# Shaping a minibinder interface against RecU

The target is the bacterial Holliday junction resolvase RecU.

Target sequence: MKAVRQANRGRALEELIILANQQYRARGIAVIHKVPTAWLPIRDNTGRIVSAKVEEKAAVDFLGVYRGYPIAFDAKQCSGERIRWDRVEPHQALFLQEWEKSGGIGFIFVWFNFERFYVVPWQFWQERMQLWHKKEGPASITAIDMKPEWETKNSKEIALNYLETVDNLWPMDRRQKSDCI

Starting minibinder sequence: SEREKLQAKLAELKRLIAADLVDDPDLKYSAHAQKIMVTYILSNPDASDKTLAKYSSILDDLFADLKEAAAANQ

This is the structural model for those sequences.
């Protein structure tokens, strides 16, 4: 029990998002799912499973559909003053780029310094990573530099109502927007 | 009642968070996440006793981890 709890500690934001996604699904608002990790069992000479390794890394933590729009995003916890662009790995960045080119909504969802939550559009993150790689910009962003319109706030019905922030950041058909909590 | 038990534990969790005795950021994130989750579970008047007891048990495990980590910092 203790070792399992310690192994799961880095998943606090994911648990909140899973709760929010359950609330969205129960209300018929959206279907957004945690992407499972594929594991390959490692066996000893008797065929007994003695370990496991990741067979394939998930490109993003969450995938789904909201109001007809494909949604993909990764979740990041940041306990310092800055979150680095390289917290998104190259295979994740490639996936989000292809996702957006195919018409999907992509973002990085950040819980900053135990306080505030931000939906950071993938286009913004990608642009800043590219500037950093060209040595034309910083390697990270601070809480002060986070845009106010990215902030996710509480609602009465949804603990972490990030889809409201999505509605504000991505123009949608007005008839679909009226169904948002 | 199970609801009263969980309410008391949420109050204790809020006190432990405010005391800020733990340095491990992952454990701190877990504490803040459970505060949010339990607040919303309690805001649902139809939450079953089974659900309330589940979160009470989760908070008990979290309290043990918080107290252990706080003691290690002394």
């Amino acid at each position: 029990m203790k070792a399992v709890r310690q192994a799961n500690r880095g998943r606090a934001l994911e648990e909140l998002i899973i709760l929010a996604n359950q609330q969205y699904r129960a209300r018929g608002i959206a279907v957004i799912h945690k992407v499972p990790t594929a594991w390959l069992p490692i066996r000893d000479n008797t065929g007994r499973i003695v370990s496991a390794k990741v067979e394939e890394k998930a490109a993003v933590d969450f995938l789904g559909v909201y109001r007809g729009y494909p949604i993909a995003f990764d979740a990041k916890q940041c306990s310092g003053e800055r979150i680095r662009w390289d917290r998104v790995e190259p295979h994740q960045a490639l996936f989000l780029q292809e996702w957006e080119k195919s018409g999907g909504i992509g973002f990085i969802f950040v819980w900053f310094n135990f306080e505030r939550f931000y939906v950071v559009p993938w286009q913004f993150w990608q642009e800043r990573m590219q500037l950093w790689h060209k040595k034309e910009g910083p390697a990270s962003i601070t809480a002060i530099d986070m845009k106010p319109e990215w902030e996710t706030k509480n609602s009465k019905e949804i603990a972490l109502n990030y889809l409201e922030t999505v509605d504000n950041l991505w123009p949608m058909d007005r008839r679909q927007k009226s169904d948002c909590i | 009642s199970e609801r009263e038990k969980l309410q008391a534990k949420l109050a204790e969790l809020k006190r432990l968070i405010a005391a800020d005795l733990v340095d491990d950021p992952d454990l701190k994130y877990s504490a803040h996440a459970q505060k949010i989750m339990v607040t919303y579970i309690l805001s649902n008047p139809d939450a079953s006793d089974k659900t309330l007891a589940k979160y009470s048990s989760i908070l008990d495990d979290l309290f043990a981890d918080l107290k252990e980590a706080a003691a290690a910092n002394q």

All structures and outcomes here are computed predictions, not measurements, and real binding may differ.

## The binding helices and the pocket near target W111

The first candidate, I36→M/D65→Y, scores below the starting design, which remains the current lead. On binder helix 2, methionine touches the same target residues as isoleucine, L16 and F117. On helix 3, D65 gives up its salt bridges to target R5 and R9, and the tyrosine instead lies against target M1 and V4, hydrogen bonding to the M1 backbone. The cost could come from the lost charge pairing, the more flexible side chain at 36, or both.

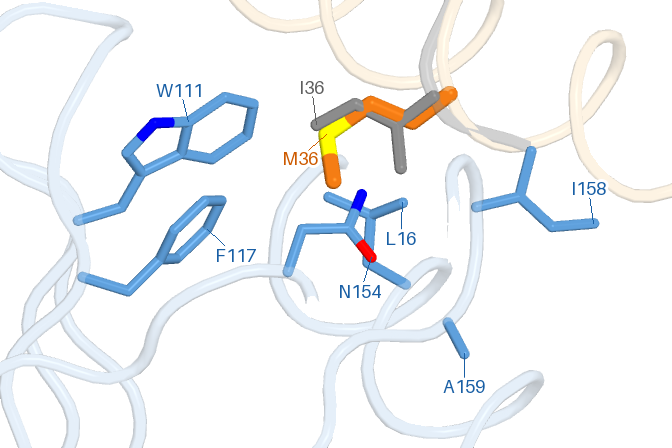
I36→M beside target L16, W111 and F117, with the old side chain in gray, the new one in orange and target residues in blue. In every panel, a dashed line is a polar contact in that particular model; the text follows the consensus of the predictions, so the two can differ.

With P25→D/Y29→F, the modelled interface improves. Early in helix 2, P25 only grazes target S79 and F114, whereas aspartate rests against both and hydrogen bonds to S79. F29 keeps the tyrosine's place among target Q77, C78, S79, W111 and F114, but loses the hydrogen bonds to the target backbone. The gain may reflect the new polar contact or a pocket that suits a plain ring. Both mutations enter the current lead.

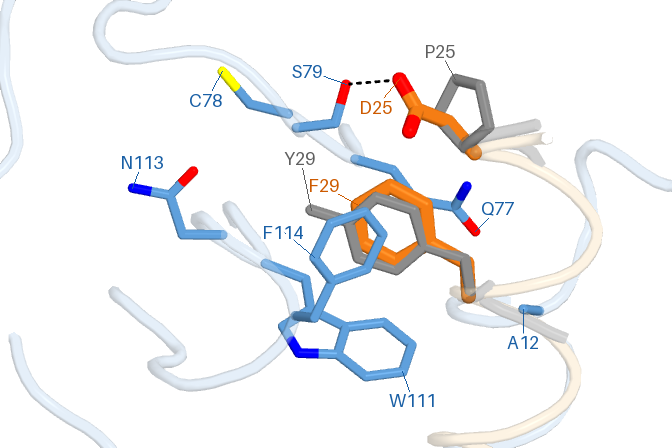
P25→D/Y29→F with target Q77, C78, S79, W111 and F114.

## The target loop around K156

Y40→S scores above the current lead. The tyrosine, late in helix 2, lies across target Q23, E157, I158 and A159 and bonds to the E157 backbone. Serine stays against A159 while hydrogen bonding to target Q23 and the K156 backbone. Its neighbours engage too: binder I36 reaches target A159, binder I41 meets target L19, and binder S43 bonds to the K156 backbone, although binder A33 loses target L16. A small polar residue seems to let this end of the helix settle closer, and S40 is carried forward.

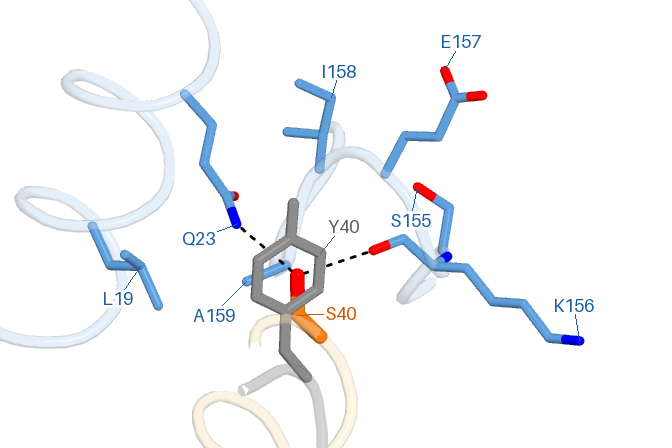
Y40→S among target L19, Q23, K156, E157 and A159.

## The aromatic pocket and nearby charges

The modelled interface deteriorates sharply with F29→I/Q34→R. Isoleucine still meets target Q77, W111 and F114, but no longer reaches C78 or S79. In the middle of helix 2, arginine turns a marginal contact with target E15 into a salt bridge. A short, branched side chain probably fills the pocket less well than a flat ring, though the arginine may have a cost of its own.

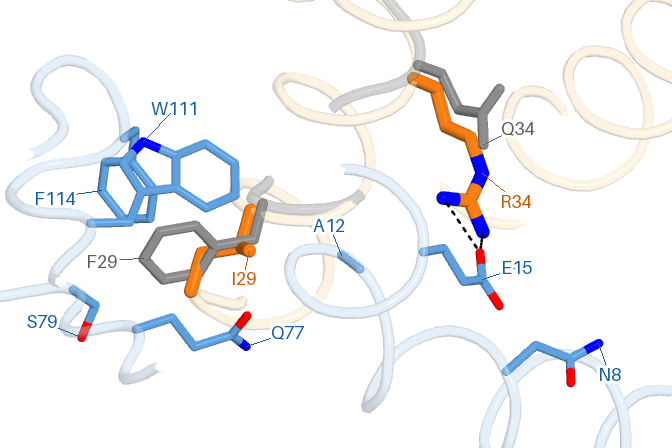
F29→I/Q34→R with target E15, Q77, S79, W111 and F114.

D24→S/F29→I also scores far below the current lead. Isoleucine again falls short of target C78 and S79. In the loop before helix 2, serine cannot replace the salt bridge from binder D24 to target R9, and binder D25 slips away from target F114. Two large drops sharing F29→I cast suspicion on the loss of the ring, but neither candidate isolates it.

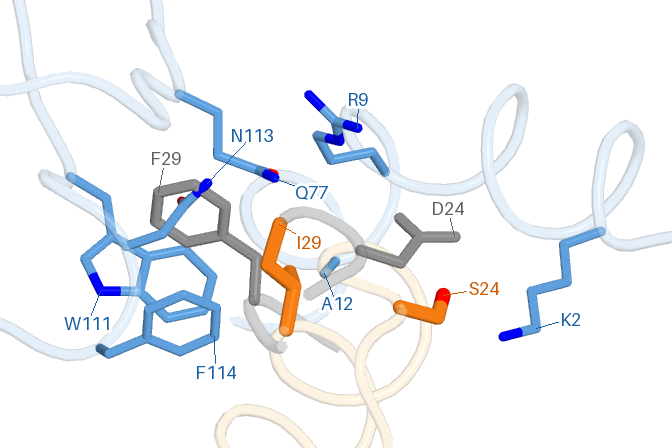
D24→S/F29→I near target R9, Q77, W111 and F114.

Under D26→I/F29→D, the modelled interface deteriorates greatly. The binder shifts to a different pose. Position 26, early in helix 2, trades its salt bridge with target R9 for contact with target R27, while position 29 leaves the pocket for target Q23. Binder D25 loses target S79, and binder H32 loses target W111. Burying a carboxylate between aromatic rings is generally costly and could encourage the move, although the contribution of I26 cannot be separated.

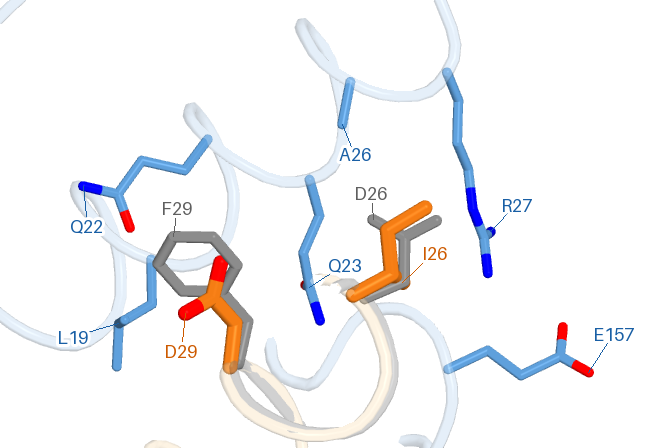
D26→I/F29→D near target Q23 and R27, with the old binder laid onto the new pose.

## Along the length of helix 2

S43→F scores about level with the current lead and is not kept. At the far end of helix 2, serine touches target K156 and hydrogen bonds to its backbone. Phenylalanine gives up that bond but covers both K156 and E157, so the broader contact may offset the loss.

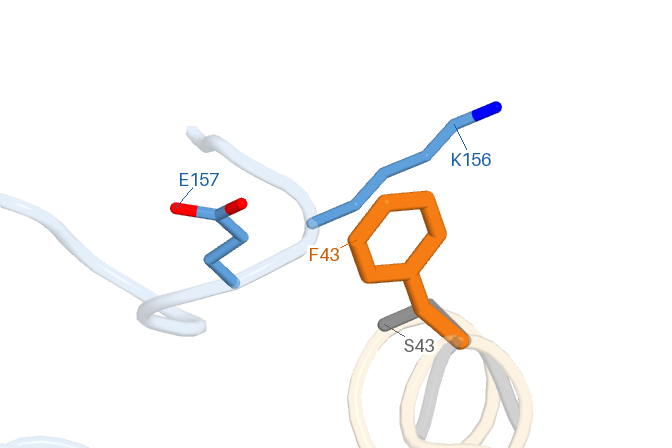
S43→F beside target K156 and E157.

D26→S leaves the modelled interface essentially unchanged. Aspartate lies against target R9 and pairs with its charge, whereas serine hydrogen bonds to the backbone of target G10. This salt bridge appears replaceable, perhaps because binder D24 also pairs with R9. The current lead keeps D26.

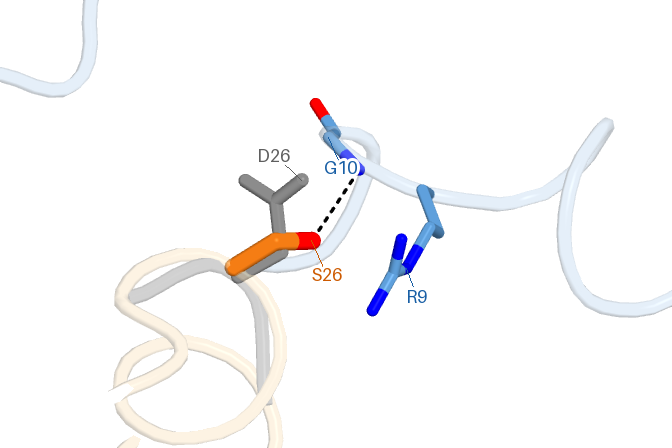
D26→S next to target R9 and G10.

Little changes with H32→M, which scores alongside the current lead. Midway along the helix, histidine contacts target W111 and F114, and methionine retains only W111. Since binder D25, K28 and F29 also cover F114 in the current lead, the histidine's share may be dispensable. H32 stays.

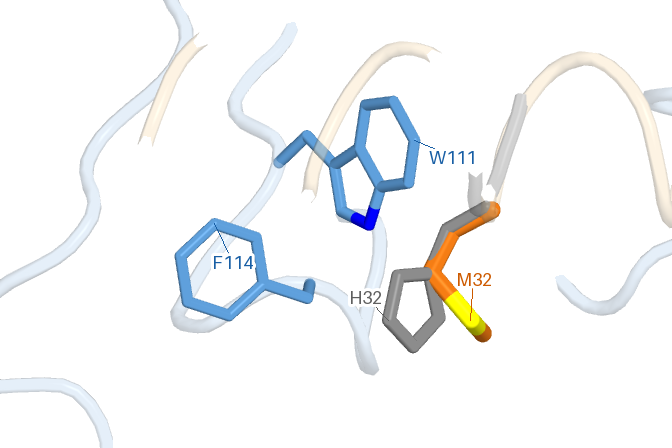
H32→M against target W111 and F114.

The modelled interface holds steady with M37→A, which is likewise not adopted. Methionine stretches across E15, L16 and L19 on a target helix, while alanine only brushes L16 and L19. The contacts do not explain why so much packing can go at no evident cost. A residue can look well engaged and still add little to predicted binding.

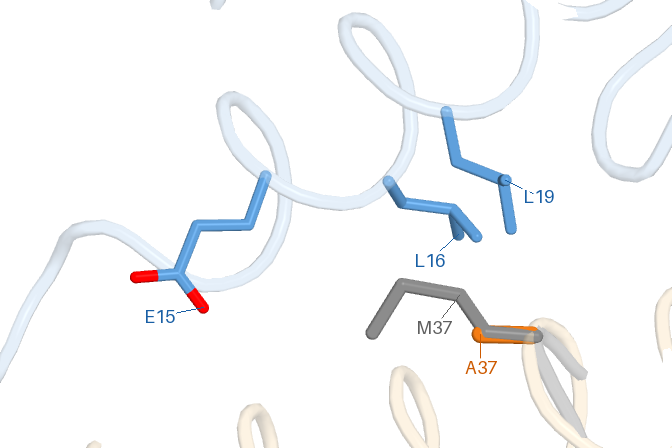
M37→A facing target E15, L16 and L19.

## The central face of helix 2 and the flanking helix 3

S40→Q/D61→E scores below the current lead. Glutamine preserves the bond to the target K156 backbone and the contact with A159, but loses the hydrogen bond to target Q23. Binder I36 parts from target N154 and A159, and binder I41 from target L19, while binder A33 regains target L16. On helix 3, D61 has only a faint contact with target M1 and R5, and glutamate has no lasting one. The longer side chain at 40 is the likelier cause, as it may prop the helix away from the target.

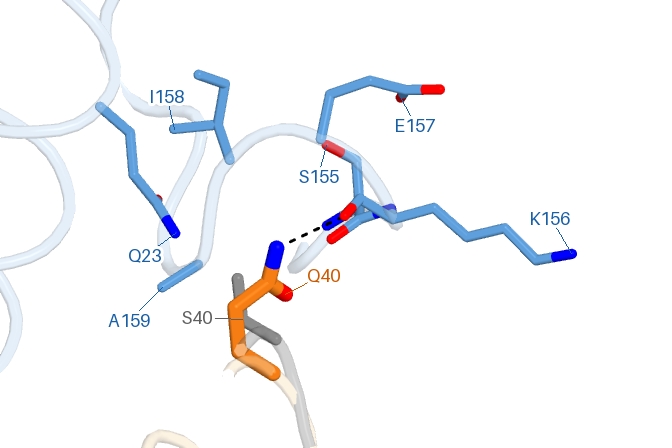
S40→Q with target Q23, K156 and A159.

For F29→D/D61→F, the modelled interface deteriorates by a wide margin. This time the aspartate stays beside target W111 and F114 and hydrogen bonds to Q77, but the ring's contacts with C78 and S79 are gone. Phenylalanine at binder position 61 finds no stable partner on the target. The result fits a pocket that prefers a large nonpolar ring to a small charged group, though the second mutation may contribute.

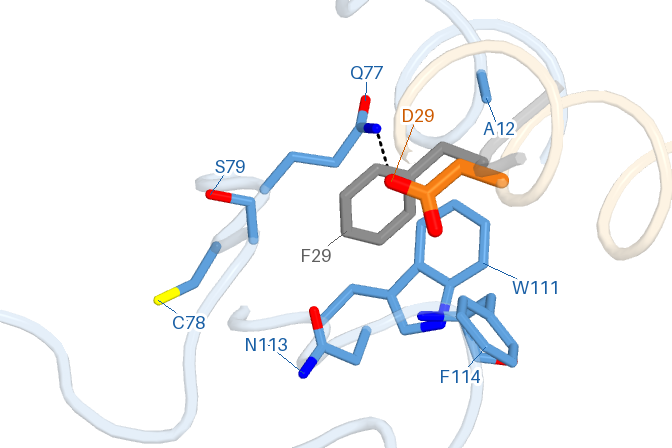
F29→D among target Q77, C78, S79, W111 and F114.

A33→Y/S43→V lands far below the current lead. Alanine sits against target A12 and W111 in the middle of the interface. Tyrosine keeps A12, loses W111, reaches target L16 and hydrogen bonds to target E15, and the pose shifts. Binder D24 loses its salt bridge to target R9 and binder D25 its hold on target S79, while new contacts form with target R9 and V4. Valine at 43 loses the K156 backbone bond. Because position 43 tolerates phenylalanine, crowding at 33 is the more plausible explanation.

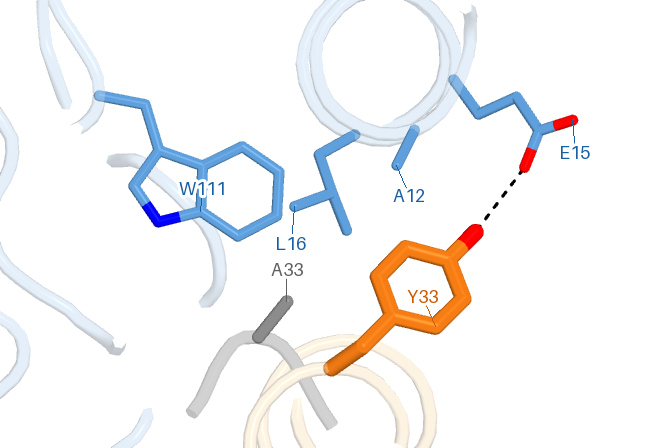
A33→Y beside target A12, E15, L16 and W111.

A steep deterioration of the modelled interface also follows A33→L/S40→A. Leucine contacts target A12, E15 and L16 but, like tyrosine, not W111. Alanine at 40 has no hydroxyl for the bonds to target Q23 and K156 and makes no persistent contact. Binder I36, M37 and I41 lose target A159, E15 and L19, respectively, although binder L27 gains target R9. Both extra bulk at 33 and lost polarity at 40 could loosen the fit.

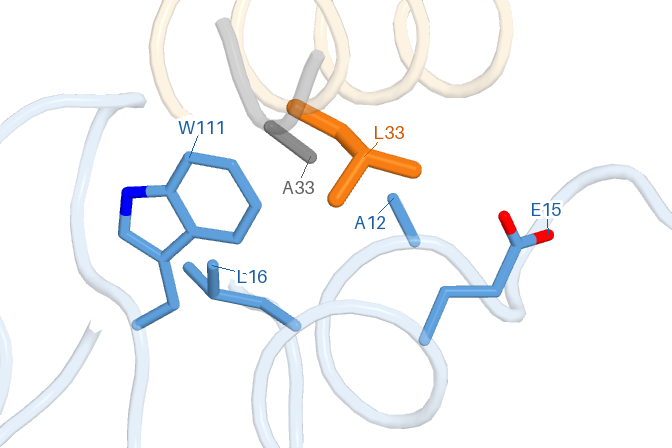
A33→L with target A12, E15, L16 and W111.

S30→Q/A71→E scores much the same as the current lead, and neither mutation is retained. On helix 2, serine skims target A12, and glutamine skims A12 and N8. Position 71 on helix 3 has no regular target contact in either form. Binder D65 loses its contact and salt bridge with target R5, which suggests that this pairing is not essential.

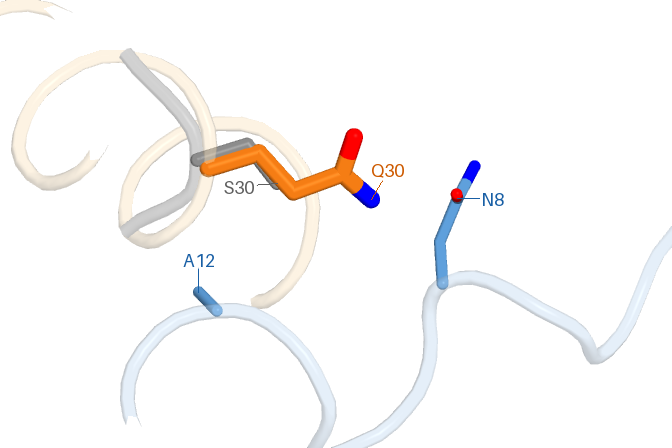
S30→Q near target N8 and A12.

## The far end of helix 2

With I36→F/S40→V, the design scores far below the current lead. Phenylalanine keeps the isoleucine's contacts with target L16, F117 and N154, but exchanges A159 for W111. Valine touches target A159 without the serine's hydrogen bonds. Further along, binder I41 loses target L19, and binder S43 no longer rests against target K156. The larger ring may lift the helix, the missing hydroxyl may release it, or the two may act together.

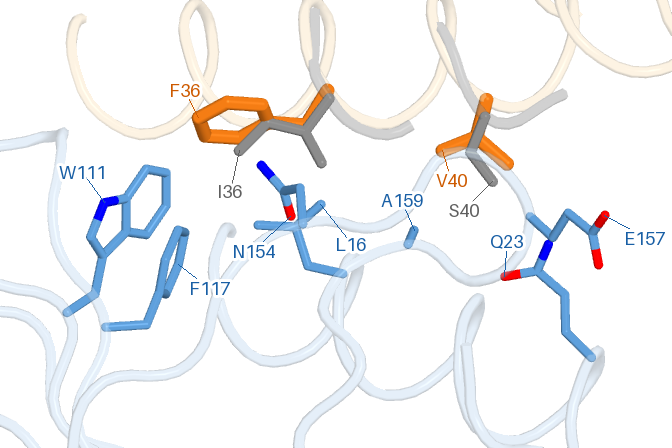
I36→F/S40→V among target L16, Q23, W111, F117, N154 and A159.

S43→D makes no appreciable difference to the modelled interface, so the current lead stands. Aspartate hardly reaches target K156 despite their opposite charges, and the bonds from binder positions 43 and 40 to the K156 backbone both disappear. The value of S40 may therefore lie more in its small size and its bond to target Q23.

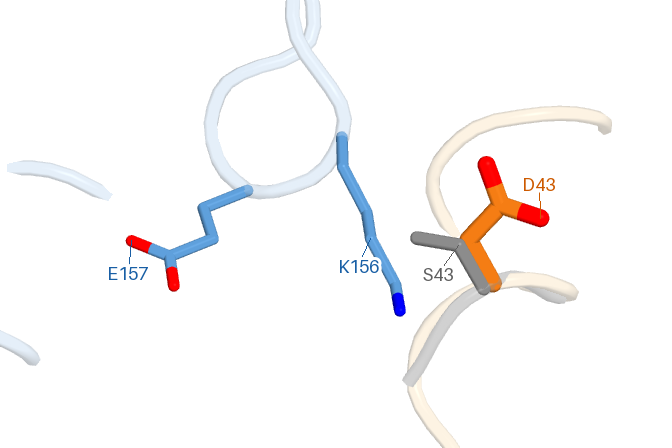
S43→D beside target K156 and E157.

## The interface as a whole

The best design in the series carries P25→D/Y29→F/Y40→S. It scores far above the starting design, and its interface is predicted with confidence.

Final sequence: SEREKLQAKLAELKRLIAADLVDDDDLKFSAHAQKIMVTSILSNPDASDKTLAKYSSILDDLFADLKEAAAANQ

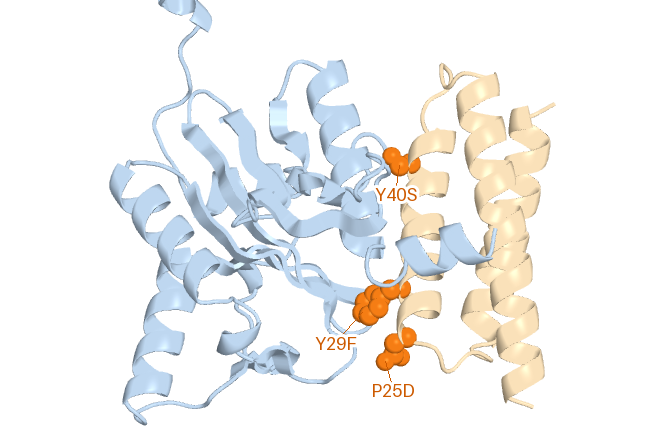
The final complex, with the target in pale blue, the binder in pale orange and the side chains changed by P25→D/Y29→F/Y40→S as orange spheres.

The predictions favor a binder whose helix 2 runs from the target's W111 and F114 pocket to its Q23 and A159. At the pocket, they favor phenylalanine at binder position 29, accompanied by an aspartate at 25 that bonds to target S79. At the other end, they favor a small hydrogen-bonding residue at 40, where serine is the only improvement traced to a single mutation. Between these sites, alanine at 33 and isoleucine at 36 appear to give a close nonpolar fit.

Acidic binder residues at 24, 26 and 65 complement target R9 and R5, although the salt bridges from 26 and 65 can each be lost with little predicted effect. Binder positions 30, 32, 37, 43 and 71 tolerate the substitutions tried. The changes to avoid, with the caution that each comes from paired mutations, are isoleucine or aspartate at 29, bulky residues at 33, methionine or phenylalanine at 36, and replacements for S40 that give up the hydrogen bond to target Q23.